# Reading a nanobody's interface with a SapC family protein

Our starting design is a nanobody that meets its target, a SapC family protein from Pseudomonadota, with all three CDR loops. The structures and outcomes here are computed predictions, with no affinity measurements behind them.

Target: MDIKPPYAYQEIVPLTRQHRVVLPEGRKLPLVFRDLTALPLSFTEFAVACRDYPIAFIGAGNNGHFVAMAVLGLENQQNLFVAPDGGWDAAVYLPAYVRRYPFCMTRVTVDGREQAERVACVEQRALSDKGEALYDARGESLPAWDERRKLLFEYETDLQRSEEMCGELAQLQLLETFTMQAVPNQGTPVAMTGMYRVAEEKLAALAPEKLKELAQKGILARVYAHLISLANFGRLLDRRAALAKPAEAATRKPKK

Starting nanobody: QVQLVESGGGLVQPGGSLRLSCAASRSLLNIYYAGWYRQAPGKERESVASHFLFRSDDYADSVKGRFTISRDNAKNTVYLQMNSLKPEDTAVYYCTTRPLFSERESWGQGTQVTVSS

The two are predicted to dock like this:
Amino acid sequence: MDIKPPYAYQEIVPLTRQHRVVLPEGRKLPLVFRDLTALPLSFTEFAVACRDYPIAFIGAGNNGHFVAMAVLGLENQQNLFVAPDGGWDAAVYLPAYVRRYPFCMTRVTVDGREQAERVACVEQRALSDKGEALYDARGESLPAWDERRKLLFEYETDLQRSEEMCGELAQLQLLETFTMQAVPNQGTPVAMTGMYRVAEEKLAALAPEKLKELAQKGILARVYAHLISLANFGRLLDRRAALAKPAEAATRKPKK
Amino acid sequence: QVQLVESGGGLVQPGGSLRLSCAASRSLLNIYYAGWYRQAPGKERESVASHFLFRSDDYADSVKGRFTISRDNAKNTVYLQMNSLKPEDTAVYYCTTRPLFSERESWGQGTQVTVSS
Repeated sequence: MDIKPPYAYQEIVPLTRQHRVVLPEGRKLPLVFRDLTALPLSFTEFAVACRDYPIAFIGAGNNGHFVAMAVLGLENQQNLFVAPDGGWDAAVYLPAYVRRYPFCMTRVTVDGREQAERVACVEQRALSDKGEALYDARGESLPAWDERRKLLFEYETDLQRSEEMCGELAQLQLLETFTMQAVPNQGTPVAMTGMYRVAEEKLAALAPEKLKELAQKGILARVYAHLISLANFGRLLDRRAALAKPAEAATRKPKK
Repeated sequence: QVQLVESGGGLVQPGGSLRLSCAASRSLLNIYYAGWYRQAPGKERESVASHFLFRSDDYADSVKGRFTISRDNAKNTVYLQMNSLKPEDTAVYYCTTRPLFSERESWGQGTQVTVSS
């Protein structure tokens, strides 16, 4: 039986009632999240995330396998939302991919075949005798674990809805490539490629009954959230510029 | 500009096992996909195994159940575990990666795997 960790996890084990788990304090996360440039975004998260993050689609091309992503940085290994102390910016929505840490749902592989059943797992390095219990002495789950378990199952279901939406968008040929370029006054231009967006012209050209179907499925709302979110690339540039001048901030004279 | 160096190839008897390694010069944390391809003499290069950042691994039908792709981010290494090797698995094996938000694929120089008595 083989279990493969999701992105940003090192080694995971099936969760047991005896496990004690060190949970992240507030918004402070393992430093690996500072290097995370994008993360998958689930279906219901689009509405709240579009205020804070660019949402883009990334895929393998012609096989219809796309993933919706919140974009966290403009360069490889850049997360513009995590402070040097590891804290995620308190002024923005914290994505469920991060909030579920150190827990995850994963499929196991038996005899080289991936099974359909998903198993609740935990990052091994989060296990400690000094961690929080998930169950009381009577075997009843504690409220903090109940809340995290609910998040874990809801996120898993919601991520599947996001994958189904991406498949429908691809089948309708609504996804088109786009490139994001930023040319600073000083320094090297930044180019981001391999991203997809919904083509507004093609969306507008859909048959009325298809548009109604997308609206009834909640897909149309997510499409417009995604389109609105693309303006947040400008806000990423602002965040990058603010970090590029720590020495100037340190030497500025105070205003009277 | 990730540099990739494959190792672990060699001569092995049918039914044997090998583990190929692909060492990357930079972090694999934000690699959108990593893959193994192979090319036998006189044949086209074919995909063997693919690892995608947020999706299940994918395998060629001819190697399903025998080969497993994995990675170790701490060592910046992608692996191909090859079990129950057959003479038709004889080929040069190549590693490839592509980072998030980049068009550039990086390729290794290849490592020879020979399966014969």

Numbering runs sequentially along each chain and follows no antibody scheme. CDR1 lies against target Y7 and the stretch from V32 to T37. CDR2 covers target Y7, P40 and the region from A60 to M69, while CDR3 reaches target M192 to M195. Each variant is compared with its parent, the best design so far.

## The CDR3 loop

Binder F101 rests against target T37, A38, I58, V71, M192 and M195, and its backbone hydrogen-bonds to that of T193. Does F101D improve predicted binding, or is it a liability?

It is a severe liability. The variant has no reliable modelled pose, so we cannot assign new contacts. Probably a small, charged side chain cannot replace a large ring on this mostly nonpolar patch.

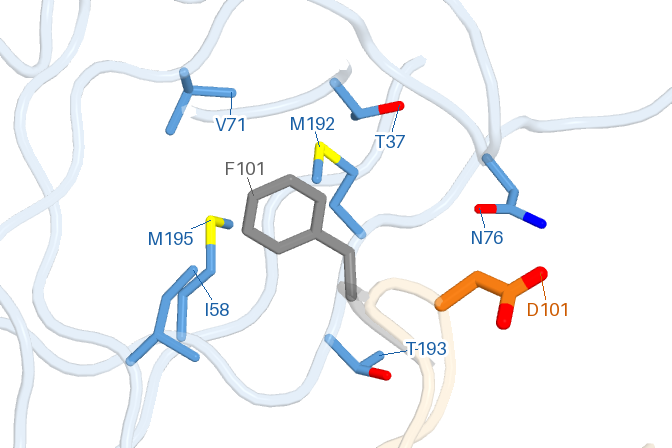
Binder F101D near target I58, V71, M192 and M195, with the old side chain gray, the new one orange and target residues blue. In every panel, a dashed line is a polar contact in that particular model; the discussion ignores those that don't recur across predictions.

Next door, binder L100 only grazes target A38 and I58. Can you tell me whether L100W improves affinity?

No, predicted affinity drops. The tryptophan does settle against target T37, A38, I58 and M69, but binder N30 and Y32 lose hydrogen bonds to the backbones of target T37 and G59, and binder F101 leaves target A38. The added bulk seems to crowd its neighbours.

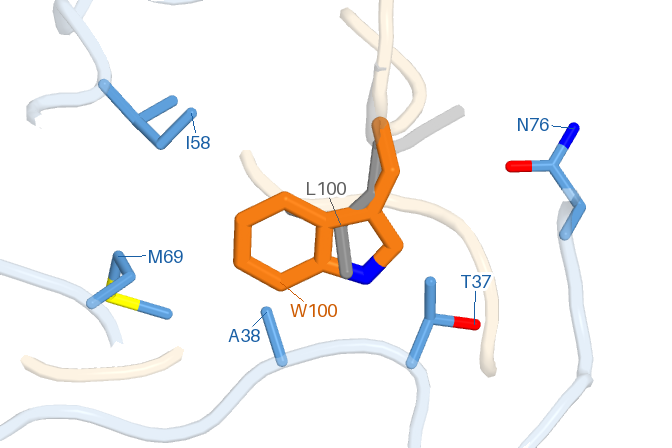
Binder L100W with target T37, A38, I58 and M69.

Binder E103 touches target T193 and hydrogen-bonds to it through its own backbone. Where does E103G stand relative to the parent?

They are about level in predicted binding, and we keep the parent. The glycine makes no steady contact, and binder F101 loses its bond to target T193. However, binder S102 now bonds to that residue's backbone, and F101 to target N76, which may compensate.

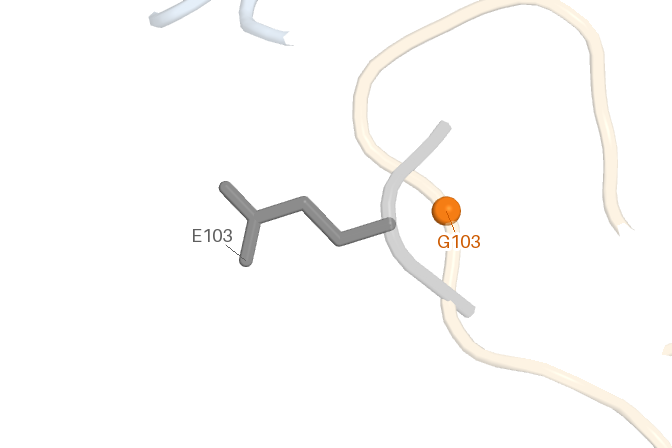
Binder E103G, with the old binder laid onto the new pose and no target residue close enough to draw.

Binder S102 just brushes target T193. Is S102R a help or a liability?

It is predicted to be a liability. The arginine only skims target A191 and T193, while binder H51 gains a contact with target K4. These contacts do not explain the loss.

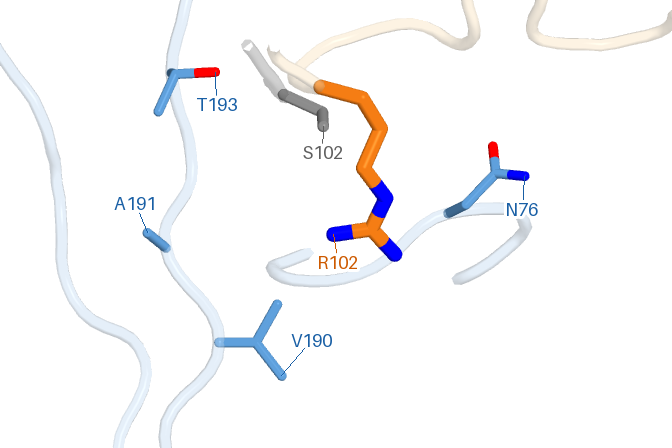
Binder S102R with target N76, V190, A191 and T193.

Return to binder F101, among target I58, V71 and the methionines. Would F101V, which keeps the position nonpolar, raise affinity?

No, predicted affinity falls sharply, again without a dependable pose. Since both valine and aspartate fare badly, charge cannot be the whole explanation. The patch appears to need the ring's size and reach.

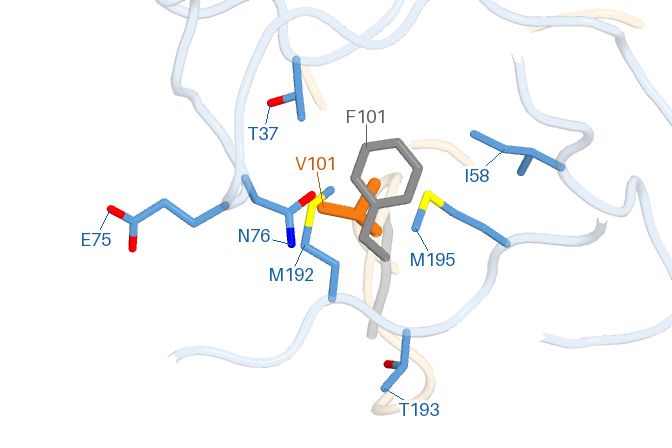
Binder F101V with target T37, I58, M192, T193 and M195.

## The CDR1 and CDR2 loops

In CDR1, binder N30 hydrogen-bonds to target Y7 and to the backbones of D35 and T37. Where would you place N30T against the parent?

It comes out roughly level in the prediction and is not adopted. The threonine lies against target Y7 and D35 and bonds to Y7 through its backbone. Binder L29 gains a backbone bond to target A8 and a contact with Q10, perhaps offsetting the lost asparagine bonds.

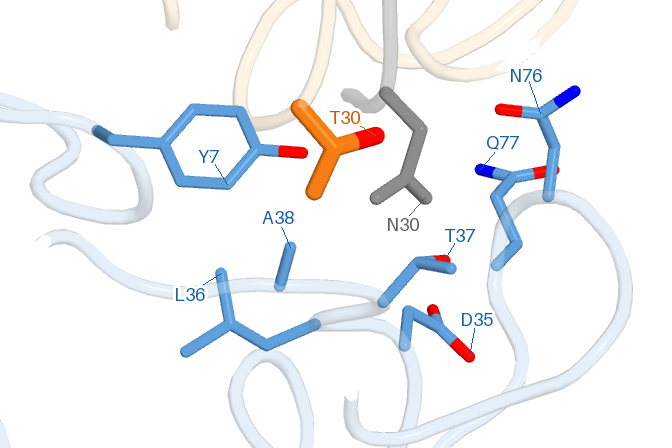
Binder N30T with target Y7, D35, L36 and T37.

In CDR2, binder F54 nestles among target Y7, P40, V67, M69 and Y97. Does F54Y help binding or hurt it?

Neither; it is predicted to be neutral, so phenylalanine stays. Tyrosine keeps those contacts, adds target L39 and hydrogen-bonds to the backbone of A38, while binder N30 loses its bond to target Y7. The shared ring is probably what matters.

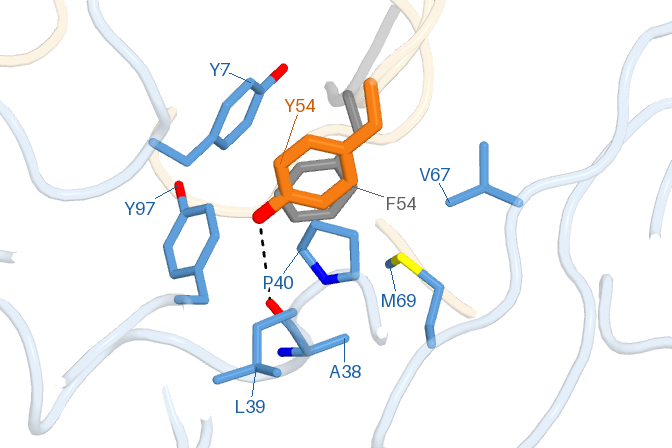
Binder F54Y with target Y7, A38, P40, V67, M69 and Y97.

Binder R55 lies along target H65 and V67 and hydrogen-bonds to H65. Would you say R55Q improves affinity?

Yes, predicted affinity improves, and this variant becomes the parent. Yet the glutamine only lightly touches target G59, A60, N63 and H65. Binder F54 gains target I58, while binder F101 loses it and binder F52 leaves target A60. The contacts offer no clear explanation, though this surface may prefer an uncharged side chain.

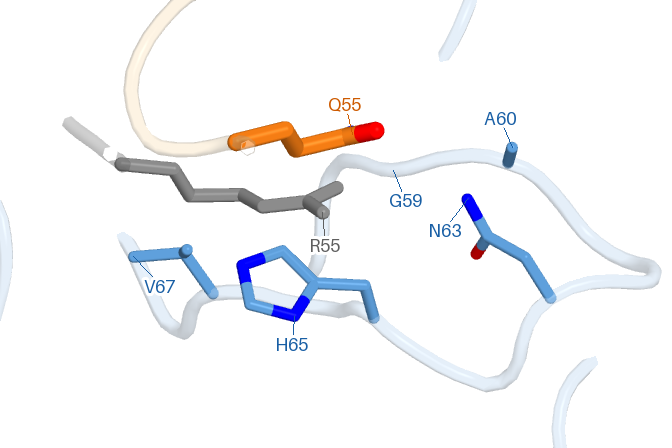
Binder R55Q with target G59, A60, N63, H65 and V67.

Binder F52 now has no steady contact with the target. Where does F52R stand against the new parent?

It is predicted to be ahead, and we carry it forward with Q55. The arginine only brushes target A60, but binder Q55 gains a hydrogen bond to the backbone of target H65. Binder P99 reaches target N76, and target I58 passes from binder F54 back to F101. The benefit may therefore be indirect, through how the loops settle.

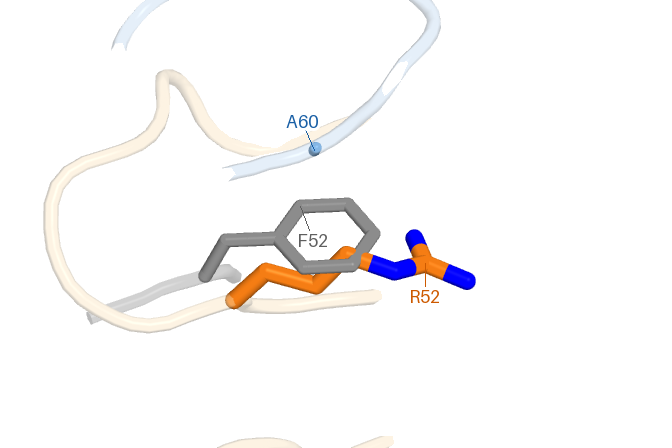
Binder F52R with target A60.

Binder L53 leans on target Y7. Is L53E an improvement or a liability?

In the prediction it is a liability. The glutamate still touches target Y7 and adds a hydrogen bond to its backbone. However, binder L29 loses target L36, binder Q55 loses target A60, and binder N30 loses a bond to target T37. The new bond may not repay the cost of placing a charge against an aromatic ring.

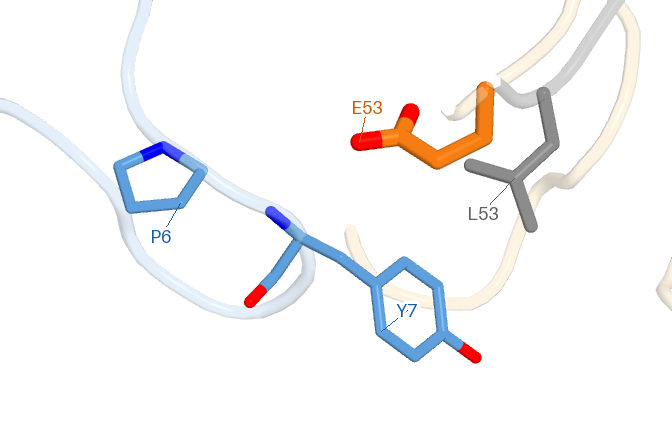
Binder L53E with target P6 and Y7.

Back in CDR1, binder L29 sits against target A8, V32 and L36. Can we expect L29K to improve affinity?

No, predicted affinity holds about steady, and leucine stays. The lysine keeps target L36, forms a salt bridge with D35 and hydrogen-bonds to the backbone of V32. It seems to trade nonpolar contact for polar interactions of similar worth.

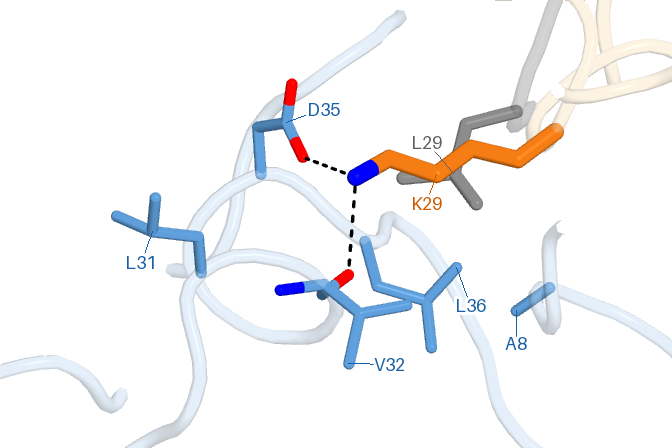
Binder L29K with target A8, V32, D35 and L36.

Binder Q55 now touches target A60 and H65 and bonds to the backbone of H65. Where does Q55F stand relative to the parent?

It moves ahead in predicted binding and becomes the parent. The ring spreads across target I58, G59, A60, H65, F66 and V67. Binder R52 gains a bond to the backbone of target A60, and binder N30 one to target Y7, although the CDR3 contacts with target N76 and I58 go. Like glutamine, phenylalanine is uncharged, and its broad face probably covers this surface better.

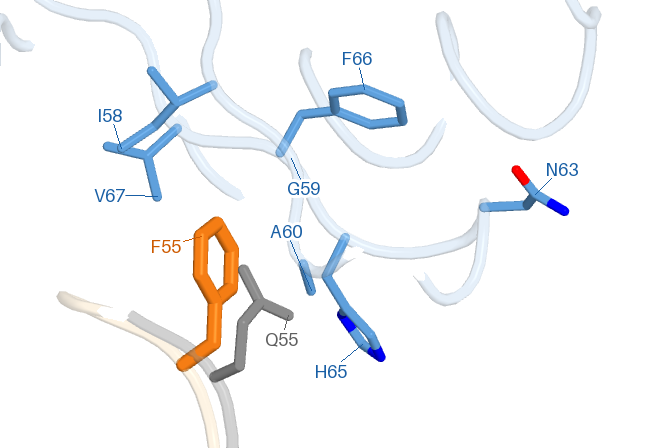
Binder Q55F with target I58, G59, A60, H65, F66 and V67.

## Contacts across the three loops

In this parent, binder N30 hydrogen-bonds to target Y7 and T37 and to the backbones of D35 and T37. Does N30V help, or is it a liability?

It is a large predicted liability. The valine touches target D35 and Q77 but makes none of those bonds, and binder L29 loses its hold on target Y7, D35 and L36. Similarly shaped threonine was tolerated in an earlier parent, which suggests that this position needs a polar group.

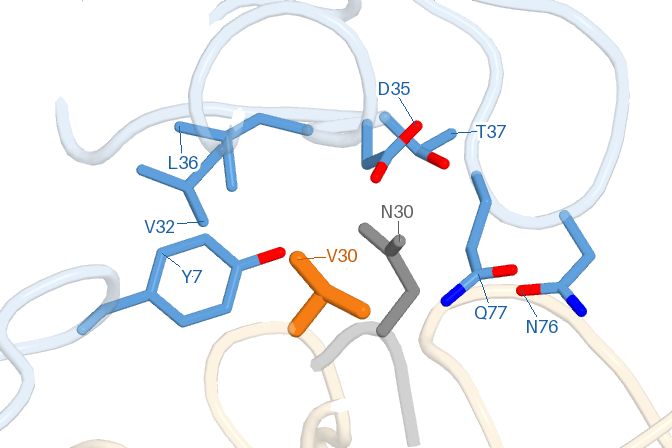
Binder N30V with target Y7, D35, T37 and Q77.

Binder F101 still meets target T37, A38, V71, M192 and M195 and bonds to the backbone of T193. With CDR2 changed, does F101V improve affinity?

No, predicted affinity drops steeply, and no trustworthy pose emerges. The CDR2 substitutions apparently cannot make up for losing this ring.

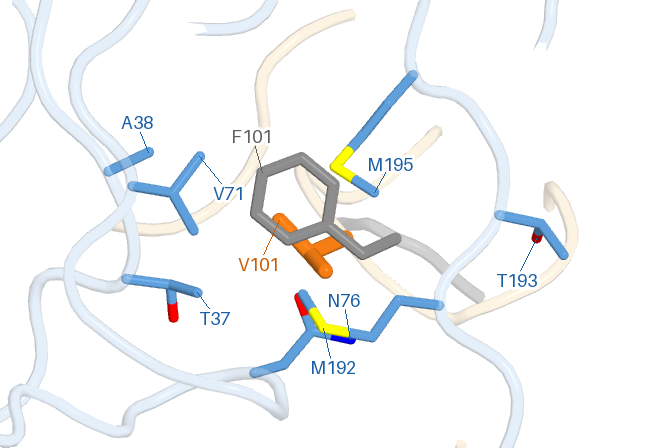
Binder F101V with target T37, A38, V71, M192 and M195.

Binder F54 now rests on target Y7, P40, I58 and M69. Where would you put F54P relative to the parent?

It falls far behind in predicted binding. The proline touches only target V67, and binder L29 slips off target A8 and L36. A new salt bridge between binder D57 and target K4 does not rescue it. Proline lacks the aromatic ring that tyrosine preserved, and it may also distort the loop.

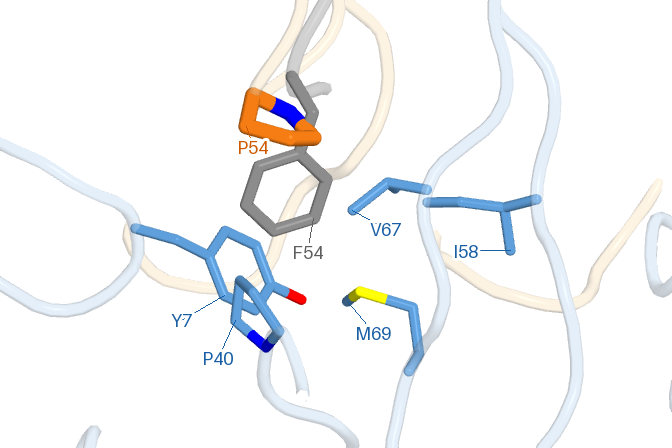
Binder F54P with target Y7, P40, I58, V67 and M69.

## What the target wants

The best design carries F52R and R55F, the latter reached by way of glutamine. Its predicted binding is far better than that of the starting design, and its interface is modelled with confidence.

Final nanobody: QVQLVESGGGLVQPGGSLRLSCAASRSLLNIYYAGWYRQAPGKERESVASHRLFFSDDYADSVKGRFTISRDNAKNTVYLQMNSLKPEDTAVYYCTTRPLFSERESWGQGTQVTVSS

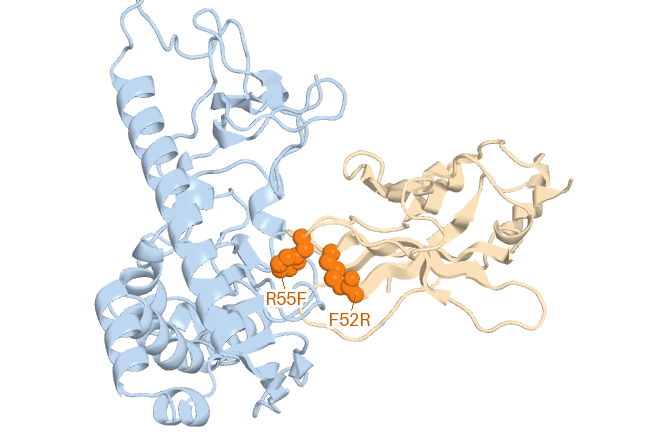
The whole final complex, with the target pale blue, the binder pale orange and the side chains that differ from the start as orange spheres.

The predictions favor an interface carried by aromatic rings. They call for phenylalanine at binder position 101 against target V71, M192 and M195, phenylalanine or tyrosine at 54 against target Y7, P40 and M69, and phenylalanine at 55 across target I58 to A60 and H65 to V67. They also favor a small polar side chain at binder position 30, beside target Y7, D35 and T37, and arginine over phenylalanine at 52.

Binder positions 29 and 103 look more forgiving, accepting lysine and glycine respectively. The predictions argue against shrinking F101, and against valine at 30, glutamate at 53, proline at 54, tryptophan at 100 and arginine at 102. They reward a new contact less reliably than we might expect, so always check what it costs the neighbouring residues.